A methionine in a loop of the target, a cytotoxin, offers a flexible, oily side chain amid a site rich in charged residues. The binder is a nanobody, numbered sequentially rather than by an antibody scheme.

Target: MKIYYSQLFKEKVNKLPPDVKKILKKKLELLLQNPYHPSLRTKKIQGTKDIFETSITMGIRLTWQYKEDGIILRNIGEHDKTLKNP

Starting binder: QVQLQESGGGLVQAGGSLRLTCALSERISSFLELGWFRQPPGKEREFVASLLVSTGRTHYTDSVKGRFTISRDNAENTLYLQMNSLKTEDTAVYYCAARDADIYGPGGGQYYWGQGTQVTVSS

Here is the predicted structure of the unmutated complex.
């Protein structure tokens, strides 16, 4: 399974605090193994073409989409802002 | 068997304040993060506020920023939500949440939930 990164995701992830980055790394490992892992709380975002949200922390969301041969990580950040621009 | 118990809910006039309390059965250091969620009438449970245990970093949903404050007392194993300038849209059942520090353990970073406490804001 390949992982693609949007330019927005790359910019946002570089600005995350170190403690959040550690959690992100662990959550991405879980996501690649099983997107339905309970701690990820993965849901499809209504009103979108198969964009998913995953919880990195209680207040930090990751948005992503399936691609032909993997996934693309779209956006990451604070809950409300991320879900407004998934 | 992690247990969380909320208290401090009730009826309050718009513009008023309430302080919610969550008693945890385990030391706060056993958790990666603590938080508050709420379920408004007829809606799904939504994120309100969170706190990362190791650094104290907090996050809030936009609608409560500047009005609500999450905090903790490590000695009392207690999490708080101070709610000021309450609005009728803050009416909901409020849930305390905690996440296990061991993301890779058998529970996989399981979330633990309290039973909820009702907050009703009247106009």
């Amino acid at each position: 399974m390949k992982i693609y990164y949007s330019q927005l995701f790359k910019e946002k992830v570089n600005k995350l605090p170190p403690d959040v980055k550690k959690i992100l790394k662990k959550k991405l490992e879980l996501l690649l193994q099983n997107p339905y892992h309970p701690s990820l709380r993965t849901k499809k975002i209504q009103g979108t073409k198969d964009i998913f949200e995953t919880s990195i922390t209680m207040g930090i969301r990751l948005t992503w989409q399936y691609k032909e041969d993997g996934i693309i990580l779209r956006n990451i950040g604070e809950h409300d802002k991320t879900l407004k621009n998934p | 068997q992690v247990q969380l118990q909320e208290s401090g809910g009730g009826l309050v006039q718009a513009g008023g304040s309430l302080r919610l309390t969550c008693a945890l059965s385990e030391r706060i250091s056993s958790f990666l993060e603590l938080g508050w969620f709420r379920q408004p009438p007829g809606k799904e449970r939504e994120f309100v506020a969170s706190l990362l245990v190791s650094t104290g970093r907090t996050h809030y949903t936009d609608s409560v920023k500047g009005r609500f404050t999450i905090s903790r007392d490590n000695a009392e194993n207690t999490l708080y939500l101070q709610m000021n300038s309450l609005k009728t849209e803050d009416t909901a059942v409020y849930y305390c949440a905690a996440r296990d520090a061991d993301i890779y353990g058998p529970g996989g970073g399981q979330y633990y939930w309290g039973q909820g406490t009702q907050v009703t804001v009247s106009s």

That methionine, Met58, touches the binder's Glu33, Phe37, Phe47, Ser50 and Tyr111. Every structure and binding effect described here is computed, not measured. All substitutions are in the binder and are judged against the baseline, the best design so far.

If Leu34 to His and Ala98 to Ile were the only differences from the baseline, would binding remain the same? Yes, roughly, by prediction. Old and new side chains alike only graze the target's Met58. The binder's Arg99 gains a hydrogen bond to the backbone of target Ser39, but the baseline stands.

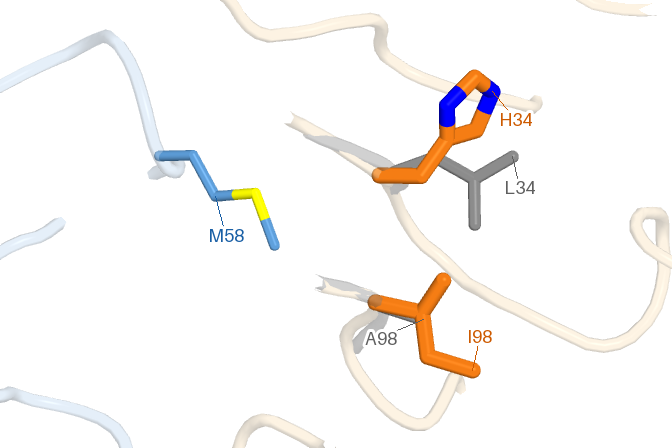
Leu34 to His and Ala98 to Ile near target Met58, with old side chains gray, new ones orange and target residues blue. Only one of the repeated predictions is pictured each time, with dashes for its possible hydrogen bonds; the text follows the consensus of the predictions, so the two can differ.

Do Leu52 to Asn and Arg57 to Ser compromise recognition of the target? Yes, predicted recognition suffers, and the binder's placement becomes uncertain. In the baseline, Leu52 lies against the target's Ile23 and Thr57, while Arg57 touches its Pro17 and forms a salt bridge with its Asp19. Small polar replacements probably supply neither the oily surface nor the charge.

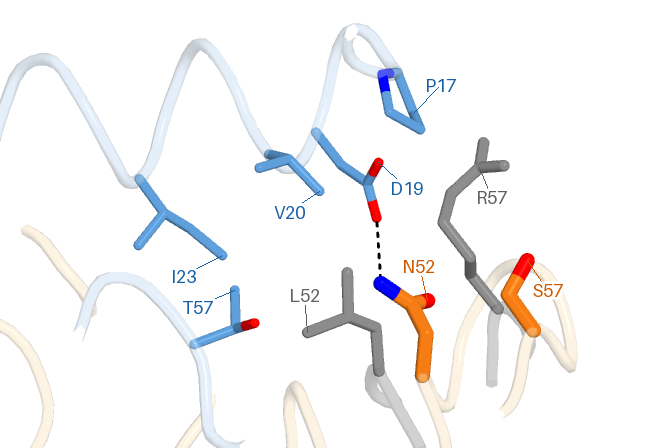
Leu52 to Asn and Arg57 to Ser, with target Pro17, Asp19, Ile23 and Thr57.

Do Leu32 to Val and Arg57 to Lys strengthen the binder's hold? No, modelled binding weakens, with no reliable docking. Valine may fall short of the target's Ile23, which Leu32 touches. Lysine keeps the charge but lacks arginine's broad, flat tip for pairing with target Asp19.

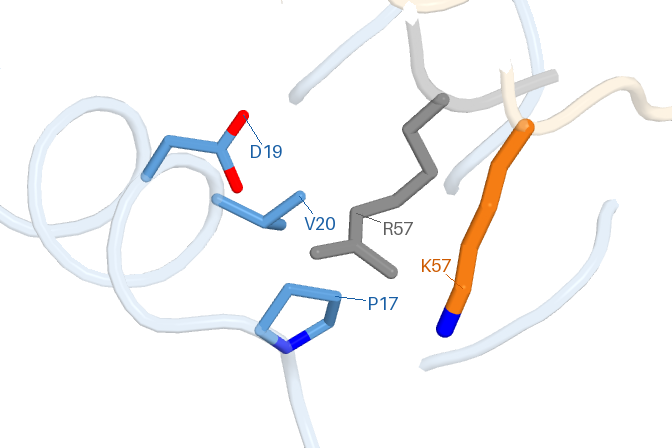
Arg57 to Lys, with target Pro17, Asp19 and Val20.

With Leu32 to Glu and Gly35 to Ser, would binding stay the same? No, it is predicted to fall sharply, leaving the arrangement unresolved. Glutamate brings a charge to where leucine meets the target's nonpolar Ile23, and serine adds a side chain where glycine skims its Met58. Either could be responsible.

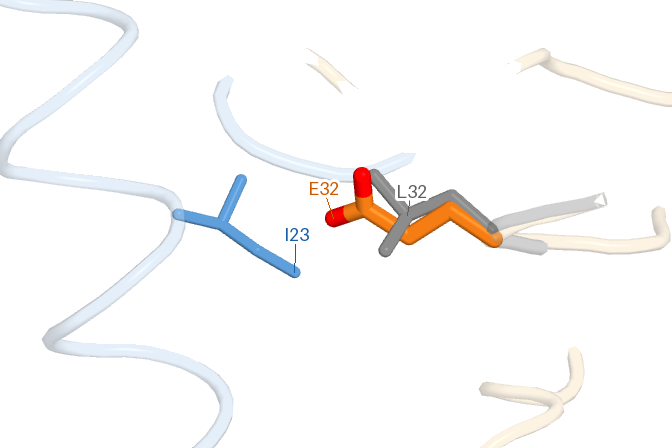
Leu32 to Glu near target Ile23, overlaid on the baseline's pose.

Is recognition compromised by Ser50 to Tyr and Leu52 to Tyr? Yes, severely in the prediction, which finds no convincing fit. Ser50 already rests against the target's Met58, and Leu52 against its Ile23 and Thr57, so two large rings may crowd the interface.

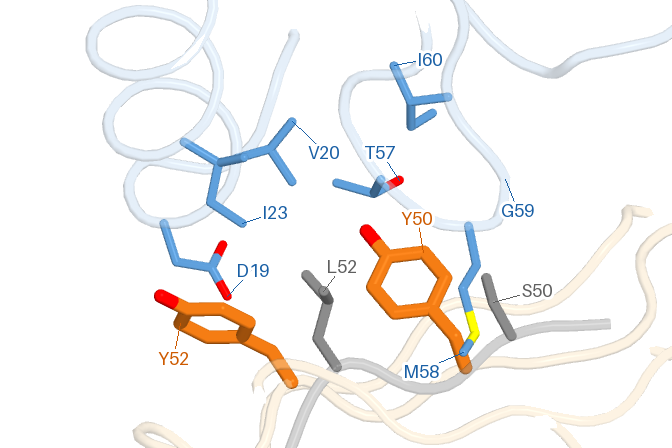
Ser50 to Tyr and Leu52 to Tyr, with target Ile23, Thr57 and Met58.

Does the binder hold tighter with Arg57 to Ala and Gly108 to Ser? No, computed binding gets weaker. Ala57 gives up the contacts with the target's Asp19 and Pro17, and Ser108 only brushes its His37 and Ser39, without glycine's backbone hydrogen bond to Ser39. Packing against target His79 and Asp80 also recedes, though the binder's Tyr104 gains a contact with target Leu30.

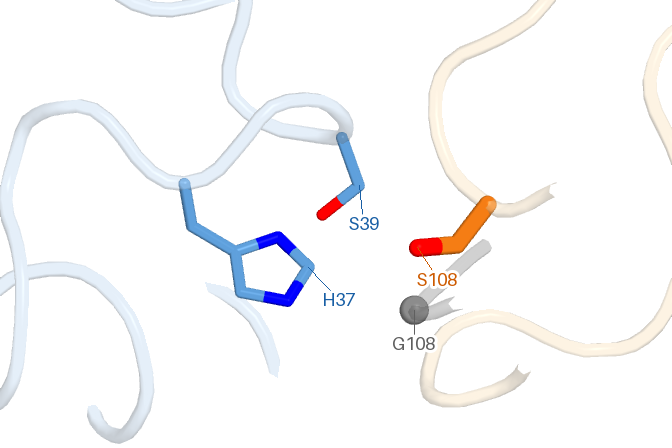
Gly108 to Ser, with target His37 and Ser39.

Would Ile103 to Val and Tyr104 to Phe leave binding unchanged? Yes, about unchanged in the model, so the baseline stays. The shorter Val103 slips off the target's Lys26. Phe104, lacking a hydroxyl, loses the hydrogen bond to target Glu29 but lies against Lys26 and Leu30, so losses and gains may cancel.

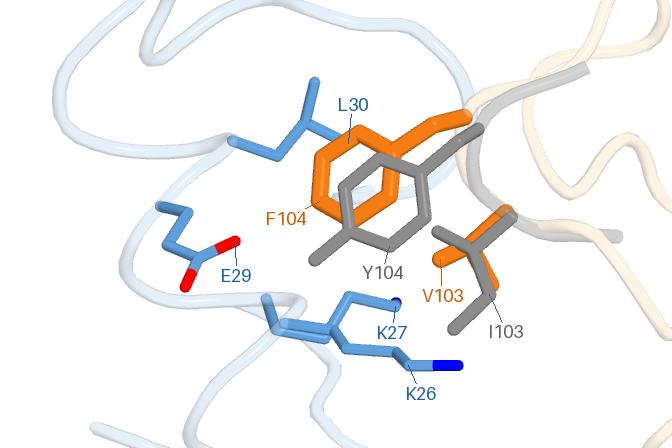
Ile103 to Val and Tyr104 to Phe, with target Lys26, Lys27, Glu29 and Leu30.

Do Leu32 to Ile, Ser50 to Val and Leu52 to Tyr impair recognition? Yes, it is expected to decline, and the binding geometry is doubtful. The original residues meet the target's Ile23, Met58 and Thr57. All three replacements offer nonpolar surface, which suggests that shape matters here as well as oiliness.

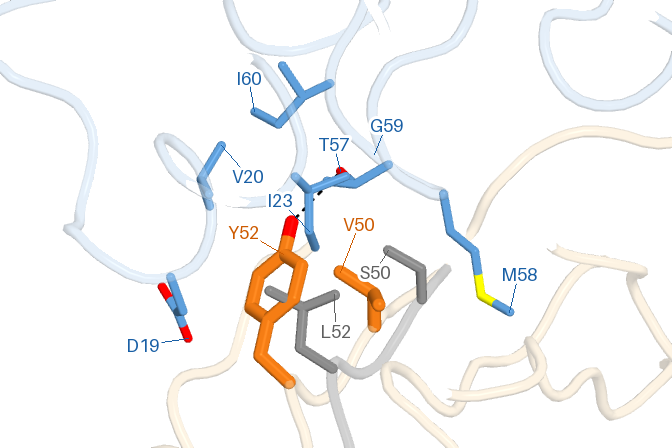
Ser50 to Val and Leu52 to Tyr, with target Ile23, Thr57 and Met58.

Do Leu32 to Met and Tyr111 to Trp strengthen the grip? No, predicted binding is much weaker, with no dependable placement. Tyr111 sits against the target's Arg41 and Met58, where tryptophan's double ring may be too wide. Methionine might also fit target Ile23 less well than leucine does.

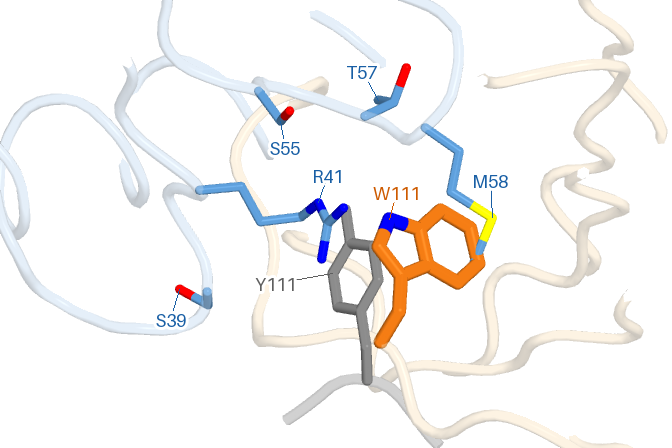
Tyr111 to Trp near target Arg41 and Met58, overlaid on the baseline's pose.

If only Leu34 to Asn and Gly35 to Ile differed, would binding hold steady? No, computed binding drops steeply and the complex is poorly defined. Both original residues scarcely reach the target's Met58. A branched side chain in glycine's place may lack room, or the pair may disturb the binder's own packing.

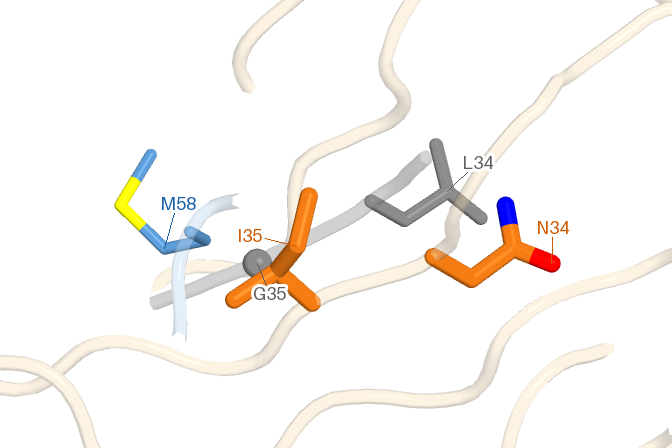
Leu34 to Asn and Gly35 to Ile near target Met58.

Do Thr55 to Ser and Tyr104 to Asn compromise recognition? No, predicted recognition improves, and this design becomes the baseline. Ser55 keeps the hydroxyl that hydrogen-bonds to the target's Asp19, though threonine's packing there is gone. Asn104 gives up tyrosine's contacts with target Lys26 and Glu29. These losses do not explain the gain, and neither substitution can be credited alone.

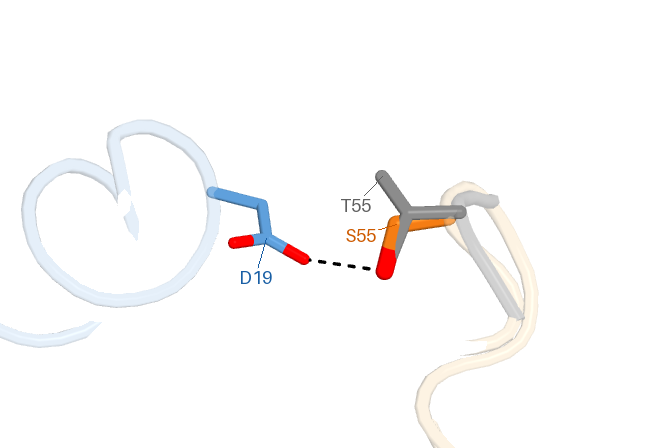
Thr55 to Ser beside target Asp19.

Is the hold strengthened by Leu34 to Ile, Ser55 to Asn and Ala97 to Val? No, modelled binding is far weaker. Asn55 still hydrogen-bonds to the target's Asp19, Val97 still touches its Met58, and Ile34 remains at that methionine's fringe. The contacts leave the drop unexplained.

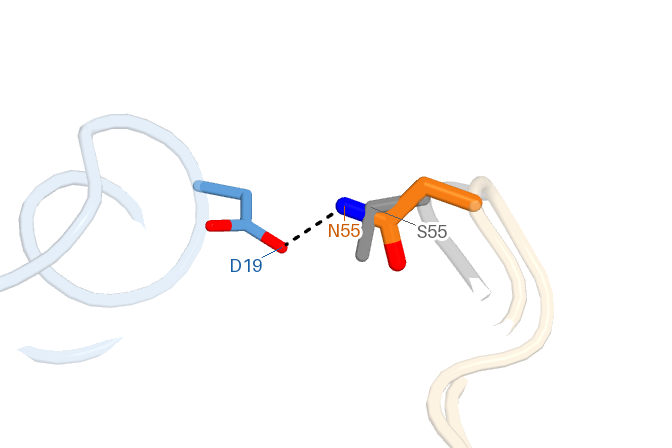
Ser55 to Asn beside target Asp19.

Would binding be the same with Gly35 to Trp and Ala98 to Met? No, a large decrease is predicted, and the binder finds no settled position. Both small residues lie at the edge of the target's Met58. Position 98 accepted isoleucine earlier, so suspicion falls mainly on tryptophan's bulk.

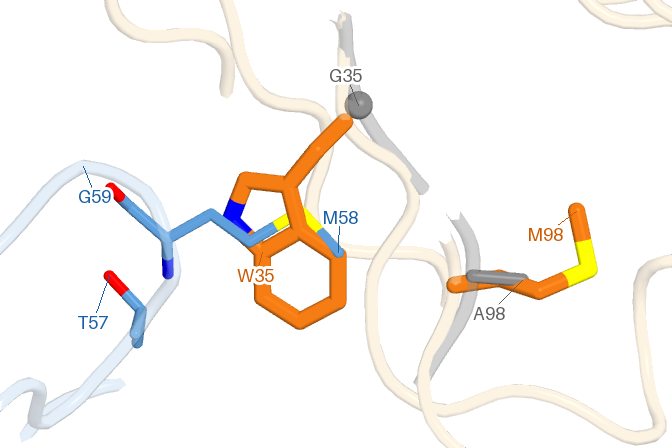
Gly35 to Trp and Ala98 to Met near target Met58, overlaid on the baseline's pose.

Do Glu33 to Met and Leu52 to Phe harm recognition? Yes, greatly, according to a prediction that yields no trustworthy pose. Glu33 lies along the target's Thr57 and Met58 and hydrogen-bonds to the Met58 backbone, a bond a methionine side chain is unlikely to replace. Phenylalanine may also be too bulky for leucine's place beside target Ile23.

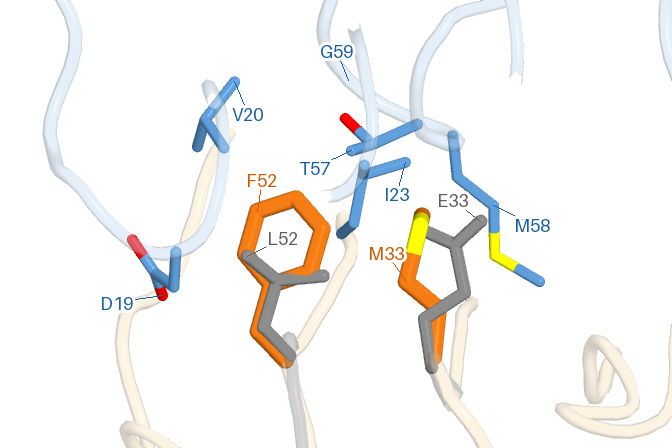
Glu33 to Met and Leu52 to Phe near target Ile23, Thr57 and Met58, overlaid on the baseline's pose.

Do Ser50 to Arg and Arg57 to Pro tighten the hold? No, expected binding is much weaker, and the docking is uncertain. A long, charged side chain replaces the small one against the target's Met58. Proline cannot form the salt bridge with target Asp19 and may distort the binder's backbone.

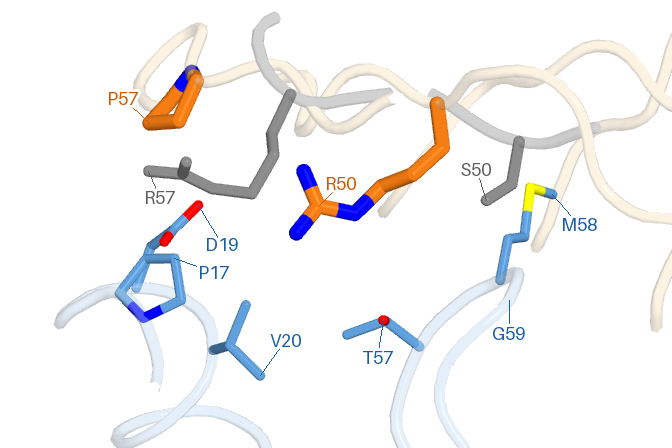
Ser50 to Arg and Arg57 to Pro, with target Pro17, Asp19 and Met58.

If Arg99 to Asp, Asp102 to Tyr and Ile103 to Phe were the only differences, would binding remain the same? No, it is predicted to increase, and all three enter the baseline. Arg99 sat against the target's likewise positive Lys27, whereas Asp99 just grazes its Arg41 and Met58, so relief of repulsion may contribute. Phe103 keeps isoleucine's contacts with target Lys26 and Lys27, and position 102 has no lasting contact either way. The gain comes although Leu52 leaves target Ile23 and Ala97 leaves target Met58.

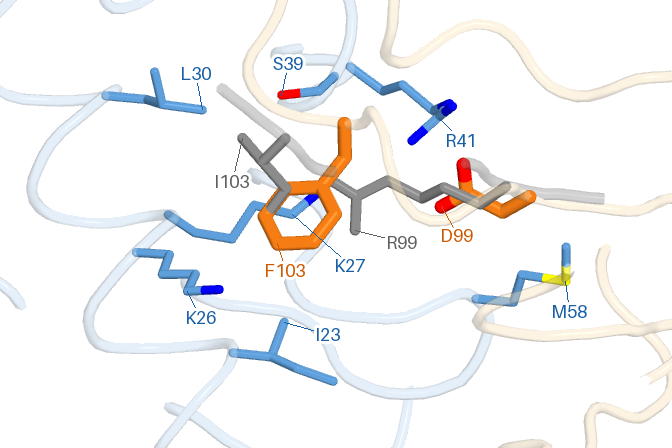
Arg99 to Asp and Ile103 to Phe, with target Lys26, Lys27, Arg41 and Met58.

Is recognition compromised by Gly56 to Asp and Ala101 to Gly? No, computed recognition improves, and both are carried forward. Neither position steadily touches the target before or after. However, Leu52 regains target Ile23 and Phe103 reaches target Ser39, hinting at an indirect effect through loop shape.

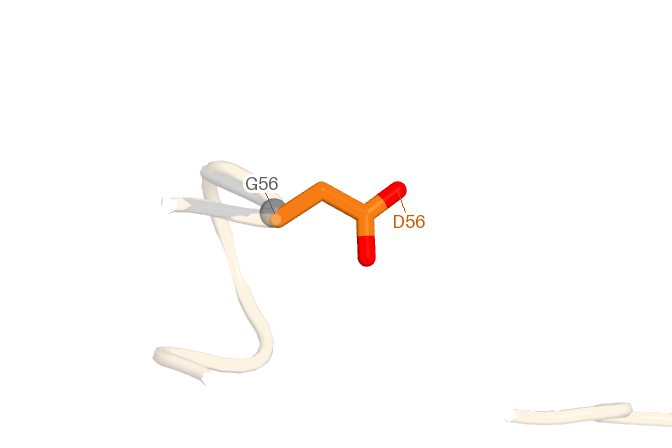
Gly56 to Asp, with no target residue close enough to draw.

Do His59 to Ile and Tyr111 to Asp strengthen the binder's hold? No, predicted binding weakens. Ile59 keeps histidine's contacts with the target's Ile60 and Glu78 and adds its Gly59. Asp111 forms a salt bridge with target Arg41 but surrenders the ring's packing on Arg41 and Met58, while Phe103 loses target Ser39. The new charge pair and other added contacts apparently do not compensate.

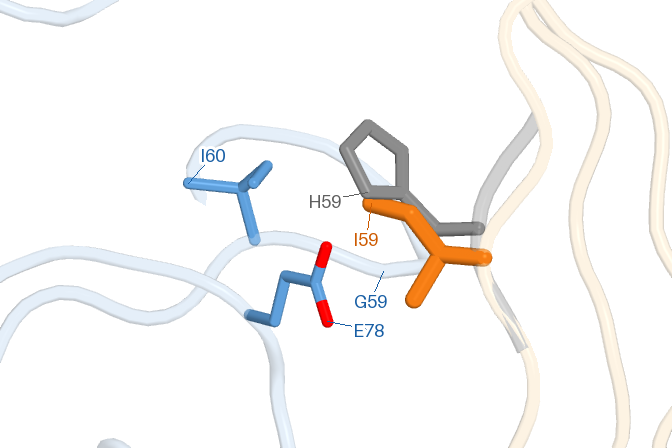
His59 to Ile, with target Gly59, Ile60 and Glu78.

The best design overall carries Thr55 to Ser, Gly56 to Asp, Arg99 to Asp, Ala101 to Gly, Asp102 to Tyr, Ile103 to Phe and Tyr104 to Asn. It is predicted to bind far better than the starting design, with a confidently modelled interface.

Final binder: QVQLQESGGGLVQAGGSLRLTCALSERISSFLELGWFRQPPGKEREFVASLLVSSDRTHYTDSVKGRFTISRDNAENTLYLQMNSLKTEDTAVYYCAADDGYFNGPGGGQYYWGQGTQVTVSS

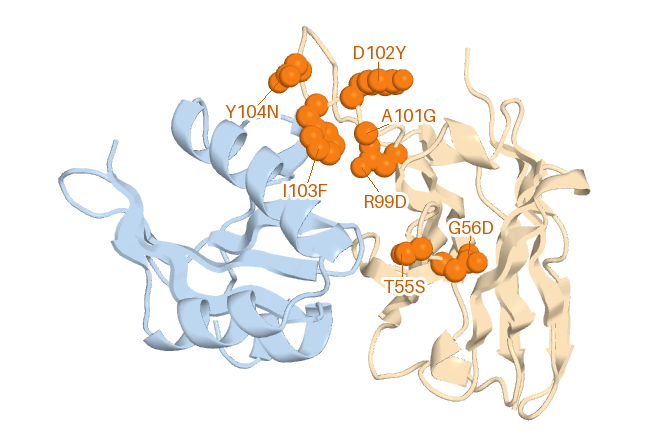
The final complex, with the target pale blue, the binder pale orange and side chains that differ from the start as orange spheres.

What does this target want from a binder? The predictions favor surrounding its Met58 with aromatic rings at binder positions 37, 47 and 111, a small serine at 50 and a glutamate at 33 that bonds to the methionine's backbone. They favor leucines at 32 and 52 against target Ile23, and arginine at 57 with a small hydroxyl at 55 for target Asp19. In the best model, binder Phe103 covers target Lys26, Lys27 and Leu30, while binder Thr61, Asp62 and Lys65 make polar contacts with target Asp80, Lys84 and Glu78, respectively.

The predictions discourage replacing the binder's Gly35 or Arg57, enlarging its positions 50 and 52, exchanging its Tyr111 for tryptophan or aspartate, and placing positive charge beside target Lys27. Because every design changes several residues together, each of these preferences remains an inference.